# Fitting a nanobody to a Marinomonas DUF4174 protein

The target, a DUF4174 domain-containing protein from Marinomonas, poses a mixed chemical problem. A helix bearing both greasy and polar side chains lies beside a strand with exposed backbone and a loop. A binder must cover the nonpolar patches while replacing the hydrogen bonds to water that polar groups give up.

Target sequence: MKMLYQAILFSLLWSLSVQASGLPTLSDLSRFRWENRLVLIDNDKNHTETLTWLVQKNAEVNGRDILWFILHQDSVATNYSGKITSDFASQVRQIYRIGQSQMLLIGKDGGVKSRLDQVDLQAIFTEIDAMPMRRREMRD

Starting nanobody: QVQLVESGGGLVQVGGSLRLSCVVSGSTLGGGVMGWYRQAPGKRREMVADILTEYSIIYAGSVKGRFTISRDNAKKTSYLQMNNVKPEDTGVYYCRLLPPPEYWGQGTQVTVSS

Predicted starting complex, target first:
Amino acid sequence: MKMLYQAILFSLLWSLSVQASGLPTLSDLSRFRWENRLVLIDNDKNHTETLTWLVQKNAEVNGRDILWFILHQDSVATNYSGKITSDFASQVRQIYRIGQSQMLLIGKDGGVKSRLDQVDLQAIFTEIDAMPMRRREMRD
Amino acid sequence: QVQLVESGGGLVQVGGSLRLSCVVSGSTLGGGVMGWYRQAPGKRREMVADILTEYSIIYAGSVKGRFTISRDNAKKTSYLQMNNVKPEDTGVYYCRLLPPPEYWGQGTQVTVSS
Repeated sequence: MKMLYQAILFSLLWSLSVQASGLPTLSDLSRFRWENRLVLIDNDKNHTETLTWLVQKNAEVNGRDILWFILHQDSVATNYSGKITSDFASQVRQIYRIGQSQMLLIGKDGGVKSRLDQVDLQAIFTEIDAMPMRRREMRD
Repeated sequence: QVQLVESGGGLVQVGGSLRLSCVVSGSTLGGGVMGWYRQAPGKRREMVADILTEYSIIYAGSVKGRFTISRDNAKKTSYLQMNNVKPEDTGVYYCRLLPPPEYWGQGTQVTVSS
């Protein structure tokens, strides 16, 4: 068992040394399937309070594999570390049909799991924690 | 122990430019949000801009296209470049750092004169 782990780790290190560096520039969200849950918030009147809460709850956000995006007119705030294209907000609005002051939860399978007409971050955590995939993650 | 110190405020003519700086001591900027807020006489403090990364920035509609927020994590500094200033930009400008707890600077006065 230990020797299998060492072989896998060595192989991964070789792969990483050949990989190109840097995070990809985002123009849409499709690449996050099976990796992240997505939380989208559009034109939130209380975006400063929302941003404050998301940053304060960073550990809980990361523990649920959440990437969040606050769309405020043409501006975007997010915990994604890479570059975002100038048309990202318009692309996301078009794809997910998010309306003003709405909050969307998109599951790891890419499906819209919740669409709220207000920002309610605790409700999103509660809903994620009730999902079968989340329950399996917590067991591991 | 965390302190935020704003500088660069002062008198600027309408249409002019001014650059504000906010230096953080006693903490790293890390994954925190830096922000600039302002308060005009008799008004509530309002957001001007929030920055998490160079790619994750929100501006108030009233300053978008005229103001630019930036950050330098190595220098623990946030900047607000104010261009094409208007009389309504007059106020005390405050720097904010968020992680929990929330930290604020003392403020720097910006006065736009005709």

Numbering is sequential along each chain, with no antibody scheme. All structures and outcomes here are computed predictions, not laboratory measurements.

Initially, the binder's CDR2 loop follows the target's strand and loop, while its V33, L98 and P100 rest on the helix. The starting design is the first running best.

## CDR2 along the strand and loop

Following Y55R and I57L, how does the binder compare with the running best? It is predicted to bind much worse. Binder Y55 originally lies against target G82 and K83, and I57 forms a backbone hydrogen bond with target V76. The variant has no reliable modelled placement. Arginine may be repelled by K83, but the two mutations cannot be separated.

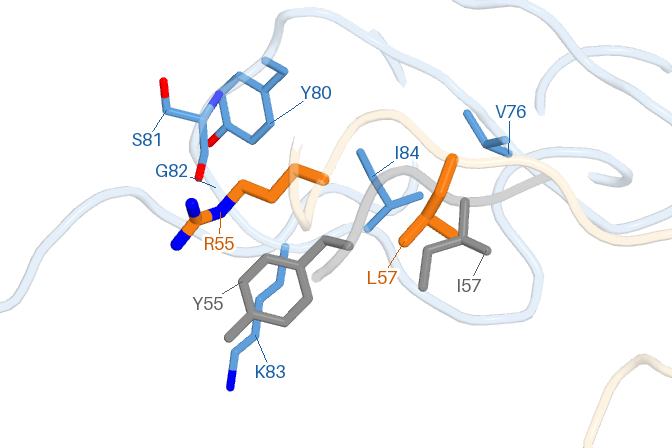
Y55R and I57L near target V76, G82 and K83, with old side chains gray, new ones orange and target residues blue. In every panel, a dashed line is a polar contact in that particular model; the description keeps to bonds found in a majority of the models.

How does the D50V, Y55E variant bind? It is expected to bind more weakly. Binder D50 only grazes target H47, T48 and L51, whereas valine settles against L51. Glutamate keeps tyrosine's contact with target K83 but loses G82, suggesting that an opposite charge may not replace a broad ring.

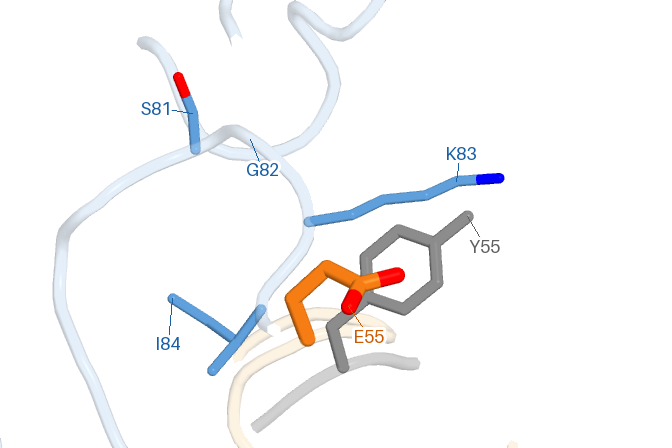
Y55E beside target G82 and K83.

What do Y55R and S56D do to the strength of the complex? They weaken it greatly in the prediction, leaving its geometry uncertain. Binder S56 normally hydrogen-bonds to the backbone of target T78. Aspartate ordinarily cannot donate such a bond, although arginine could also be responsible.

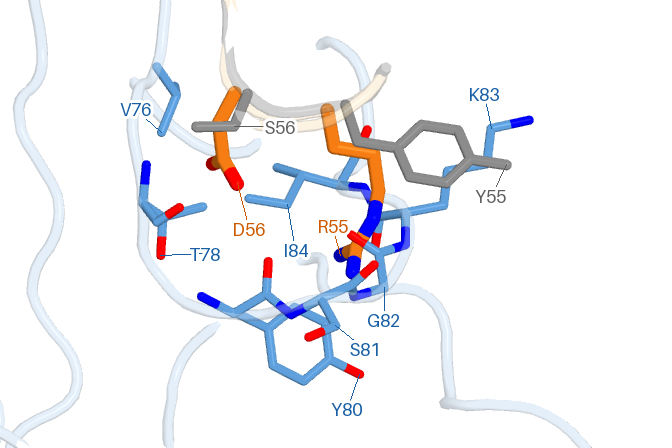
S56D and Y55R, overlaid on the earlier pose, near target T78, G82 and K83.

After D50N and I57M, how does the binder compare? It is predicted to bind better, and this becomes the running best. Where aspartate only skims the helix, binder N50 hydrogen-bonds to target T48, perhaps helped by an amide that can both donate and accept. M57 keeps the backbone bond to target V76, while binder L98 loses its packing against target T52. The new bond is a plausible but unisolated cause.

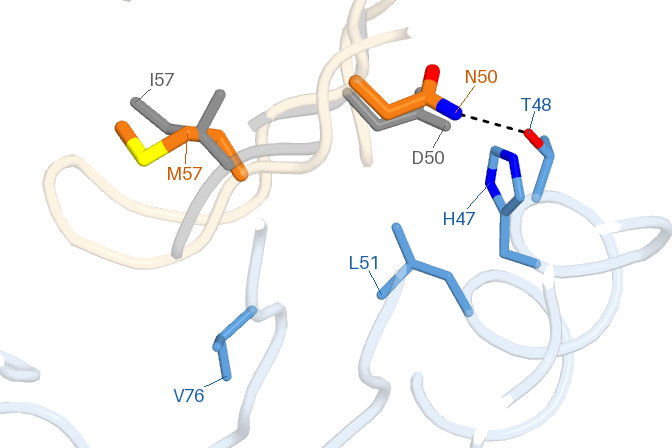
D50N and I57M with target H47, T48, L51 and V76.

How tightly does the G31R, Y55S variant bind? Its modelled binding is weaker. Binder G31 sits at the fringe of target V55, and arginine reaches target N58. Serine trades the tyrosine's packing for a hydrogen bond to the backbone of target G82, and binder S56 gains contact with target A77. These additions apparently fail to repay the missing ring.

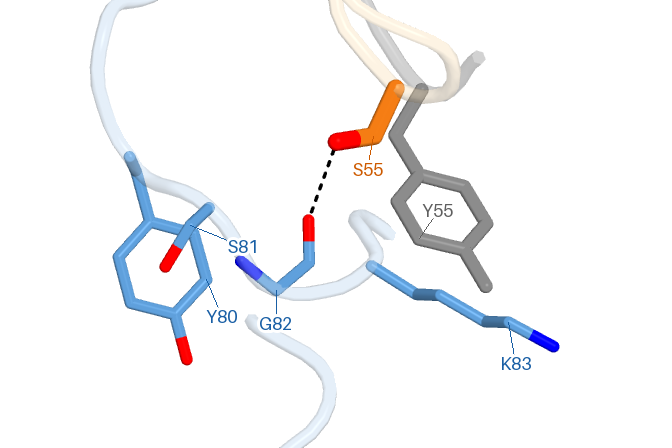
Y55S beside target G82 and K83.

What do M57I and Y59W do to the complex? They are predicted to strengthen it, giving a new running best that retains N50. Binder position 57, now isoleucine again, still bonds to target V76, and position 59 still bonds to target S75. Both bonds use the binder's backbone and are unchanged, so these contacts do not explain the gain.

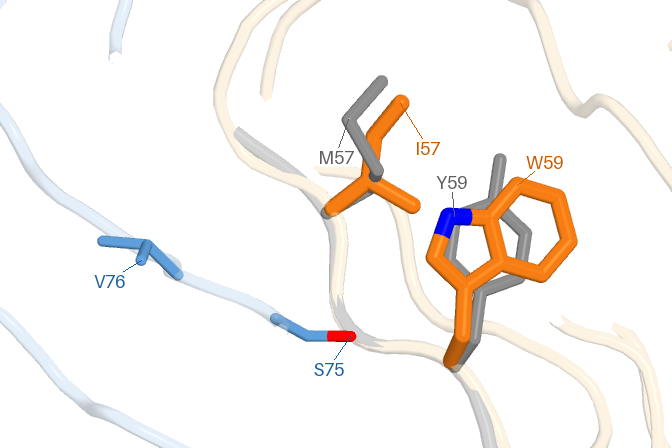
M57I and Y59W alongside target S75 and V76.

## Around the strand and helix

Following Y55T, S56V and I58Y, how does the binder compare? Predicted binding is much worse, with no dependable docking arrangement. In the running best, binder I58 nestles among target H47, H72, S75 and A77, where tyrosine may be too bulky. The variant also removes the ring at binder position 55 and the hydroxyl at 56, so blame cannot be assigned.

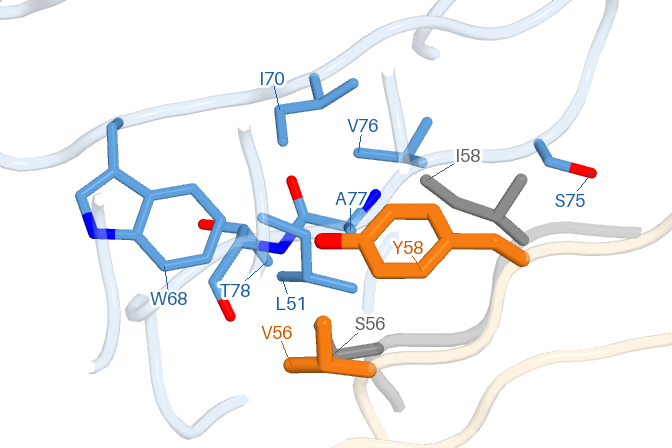
I58Y and S56V, superimposed on the earlier pose, near target I70, S75, A77 and T78.

How does the Y55D, P99M variant bind? It is expected to bind far more weakly, and its position on the target is unresolved. Aspartate offers little surface to cover target G82 and K83. Binder P99 had rested against target Q56, and replacing its rigid ring may also loosen CDR3.

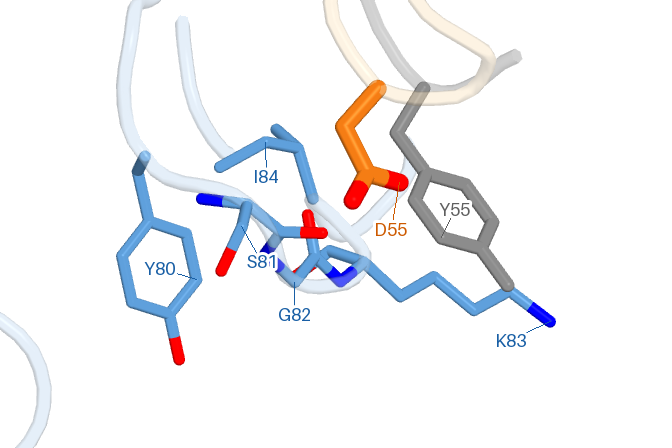
Y55D, laid onto the earlier pose, beside target G82 and K83.

What do S56M, I58V and L98Y do to the strength of the complex? They sharply reduce it in the prediction, and no convincing arrangement emerges. Methionine lacks the hydroxyl that serine can offer target T78, and valine offers the strand less surface than isoleucine. Tyrosine adds bulk where binder L98 only brushes target T48 and T52. Any of these could contribute.

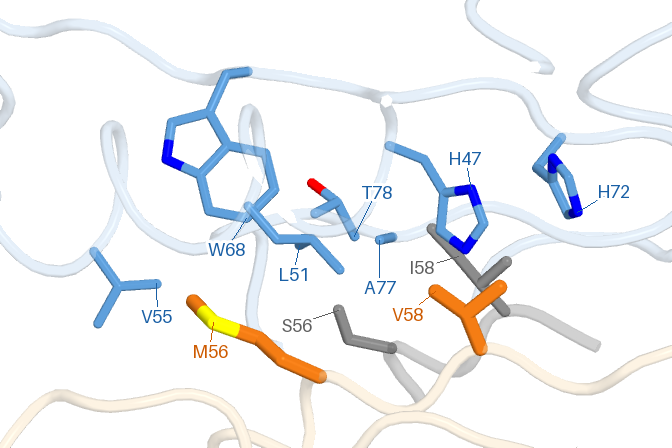
I58V and S56M with target H47, H72, A77 and T78.

Following N50D, L98R and P100H, how does the binder compare? It is predicted to bind better, and all three mutations join W59 in the running best. Unlike the loosely placed leucine, binder R98 lies against target T52 and hydrogen-bonds to both T52 and the backbone of T48. Its long reach and multiple donors seem suited to this polar patch.

Meanwhile, binder position 50 exchanges its bond to target T48 for packing against L51, and H100 keeps proline's contact with target Q56. Binder V33 gains contact with target V55, while I58 loses target H47. Arginine is the likeliest contributor, though it is not tested alone.

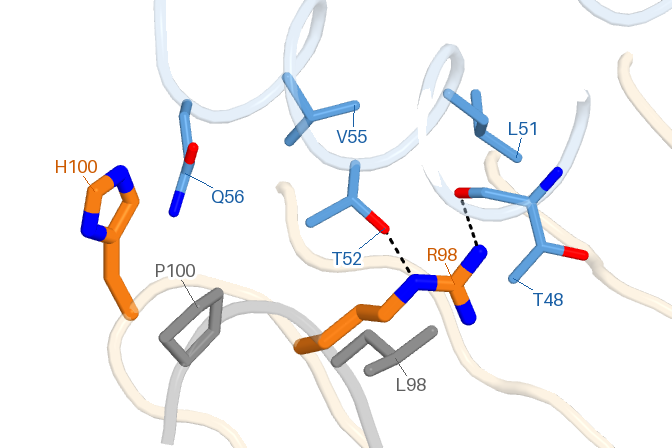
L98R and P100H facing target T48, T52 and Q56.

How well does the Y55Q, S56K variant bind? Computed binding is far weaker, without a trustworthy placement. Glutamine removes the aromatic surface from target G82 and K83, while lysine puts a long, charged chain where a small serine meets the backbone of target T78. Either could disturb the fit.

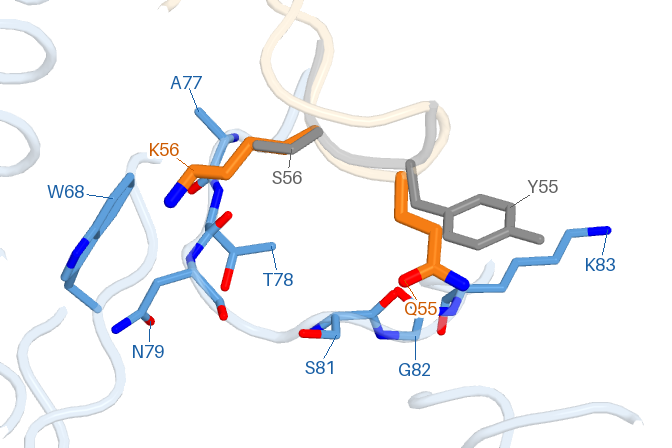
Y55Q and S56K, overlaid on the earlier pose, near target T78, G82 and K83.

## The helix face and its neighbors

What do V33T, L52M and R98K do to the complex? They are predicted to weaken it severely, leaving the binding mode unclear. Binder V33 had covered target L51 and V55, and binder L52 had touched target V55 and W68. Threonine brings polarity to this greasy patch, methionine changes the shape, and lysine lacks arginine's spread of donors. Their separate effects are unknown.

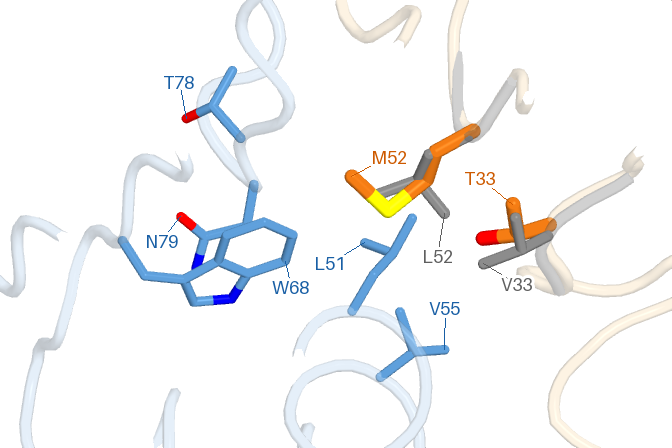
L52M and V33T, superimposed on the earlier pose, near target L51, V55 and W68.

After V33L and P99Y, how does the binder compare? It is expected to bind much worse. Binder L33 keeps target L51 but loses V55, and Y99 makes no lasting contact where proline had met target V55 and Q56. The binder shifts, losing D50's packing on target L51, W59's bond to target S75 and R98's bond to target T48. The larger side chains may not fit against the helix.

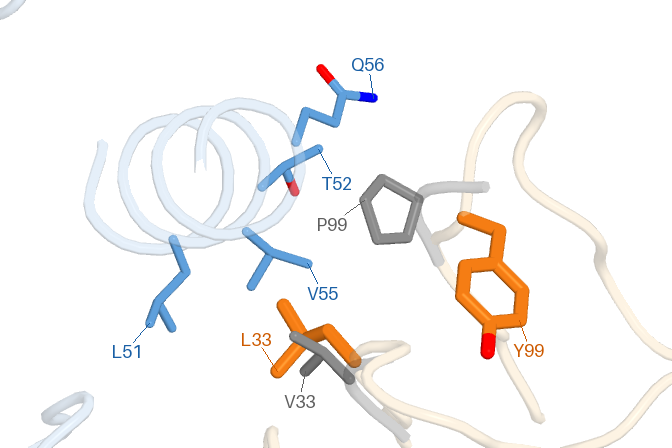
V33L and P99Y beside target L51, V55 and Q56.

How does the I57F, R98K variant bind? Predicted binding is far weaker. Binder F57 preserves the backbone bond to target V76, but K98 only skims target T48 and T52, losing arginine's hydrogen bonds. Binder V33 loses target V55 and I58 loses target S75, while S56, W59 and K64 gain packing around the strand. Positive charge alone seems insufficient at position 98, although phenylalanine may share the blame.

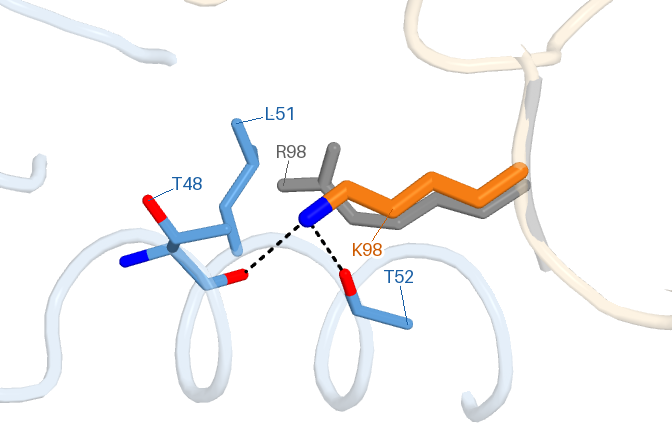
R98K facing target T48, L51 and T52.

What do I58S and R98Y do to the strength of the complex? They greatly lower it in the prediction. Binder S58 hydrogen-bonds to target H47 and still touches H72, but gives up isoleucine's contacts with I70, S75 and A77. Binder Y98 lies against target T48 and T52 without arginine's bonds.

Binder Y37, M47 and D50 find new contacts, yet the strand bond to target V76 disappears, as does packing against target L51 by D50 and against target V55 by V33. Scattered new contacts apparently cannot compensate.

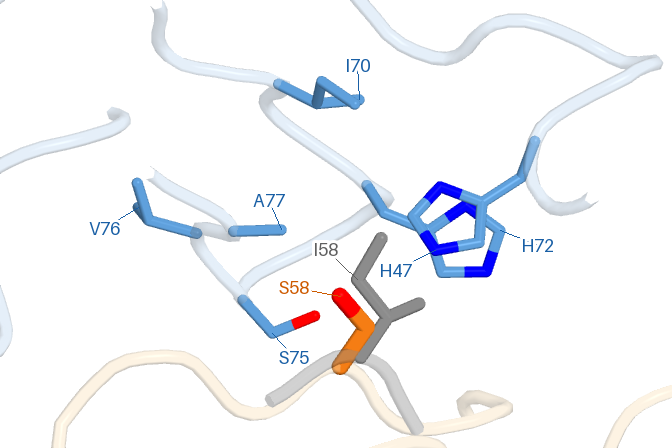
I58S among target H47, I70, H72, S75 and A77.

Following L52I and Y55F, how does the binder compare? It is predicted to bind worse. Binder I52 only grazes target V55 and W68, which leucine had packed against, while F55 retains both target G82 and K83. This points toward leucine's shape mattering, though a role for the tyrosine hydroxyl cannot be excluded.

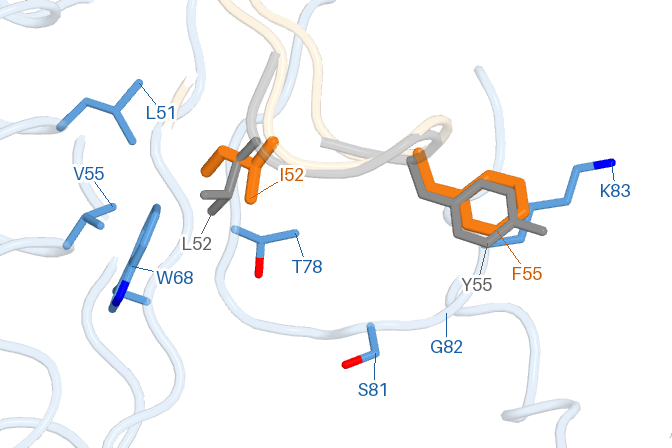
Y55F and L52I with target V55, W68, G82 and K83.

## What this target wants

The overall best design differs from the start by Y59W, L98R and P100H. It has a confidently modelled interface and is predicted to bind far better than the starting nanobody.

Final sequence: QVQLVESGGGLVQVGGSLRLSCVVSGSTLGGGVMGWYRQAPGKRREMVADILTEYSIIWAGSVKGRFTISRDNAKKTSYLQMNNVKPEDTGVYYCRLRPHPEYWGQGTQVTVSS

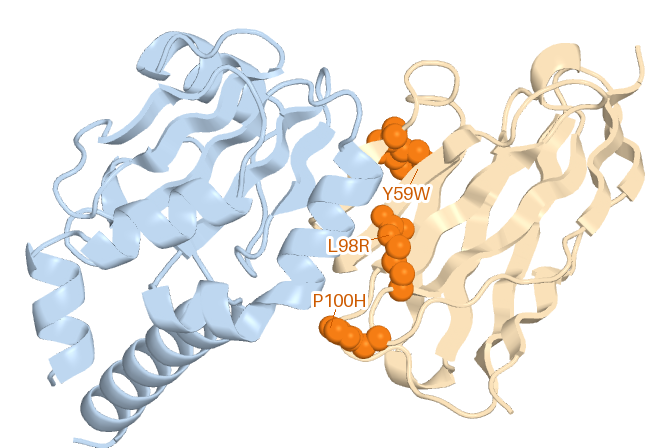
The whole final complex, with the target pale blue, the binder pale orange and side chains that differ from the start as orange spheres.

Along the strand and loop, the predictions favor a binder with aromatic Y55 against target G82 and K83, small polar S56 at target T78, and hydrophobic I58 among target I70, H72, S75 and A77. Binder positions 57 and 59 supply backbone bonds, with isoleucine and tryptophan in the best design.

At the helix, they favor binder V33 and L52 over the nonpolar patch of target L51, V55 and W68, compact P99 beside target V55 and Q56, and R98 donating hydrogen bonds to target T48 and T52. Binder D50 and H100 complete the contact, with less evidence that those exact side chains are needed.

The predictions discourage losing the ring at binder position 55, replacing S56 or I58, enlarging positions 33 and 99, and exchanging R98 for lysine or tyrosine. Because every variant combines mutations, these preferences remain inferences.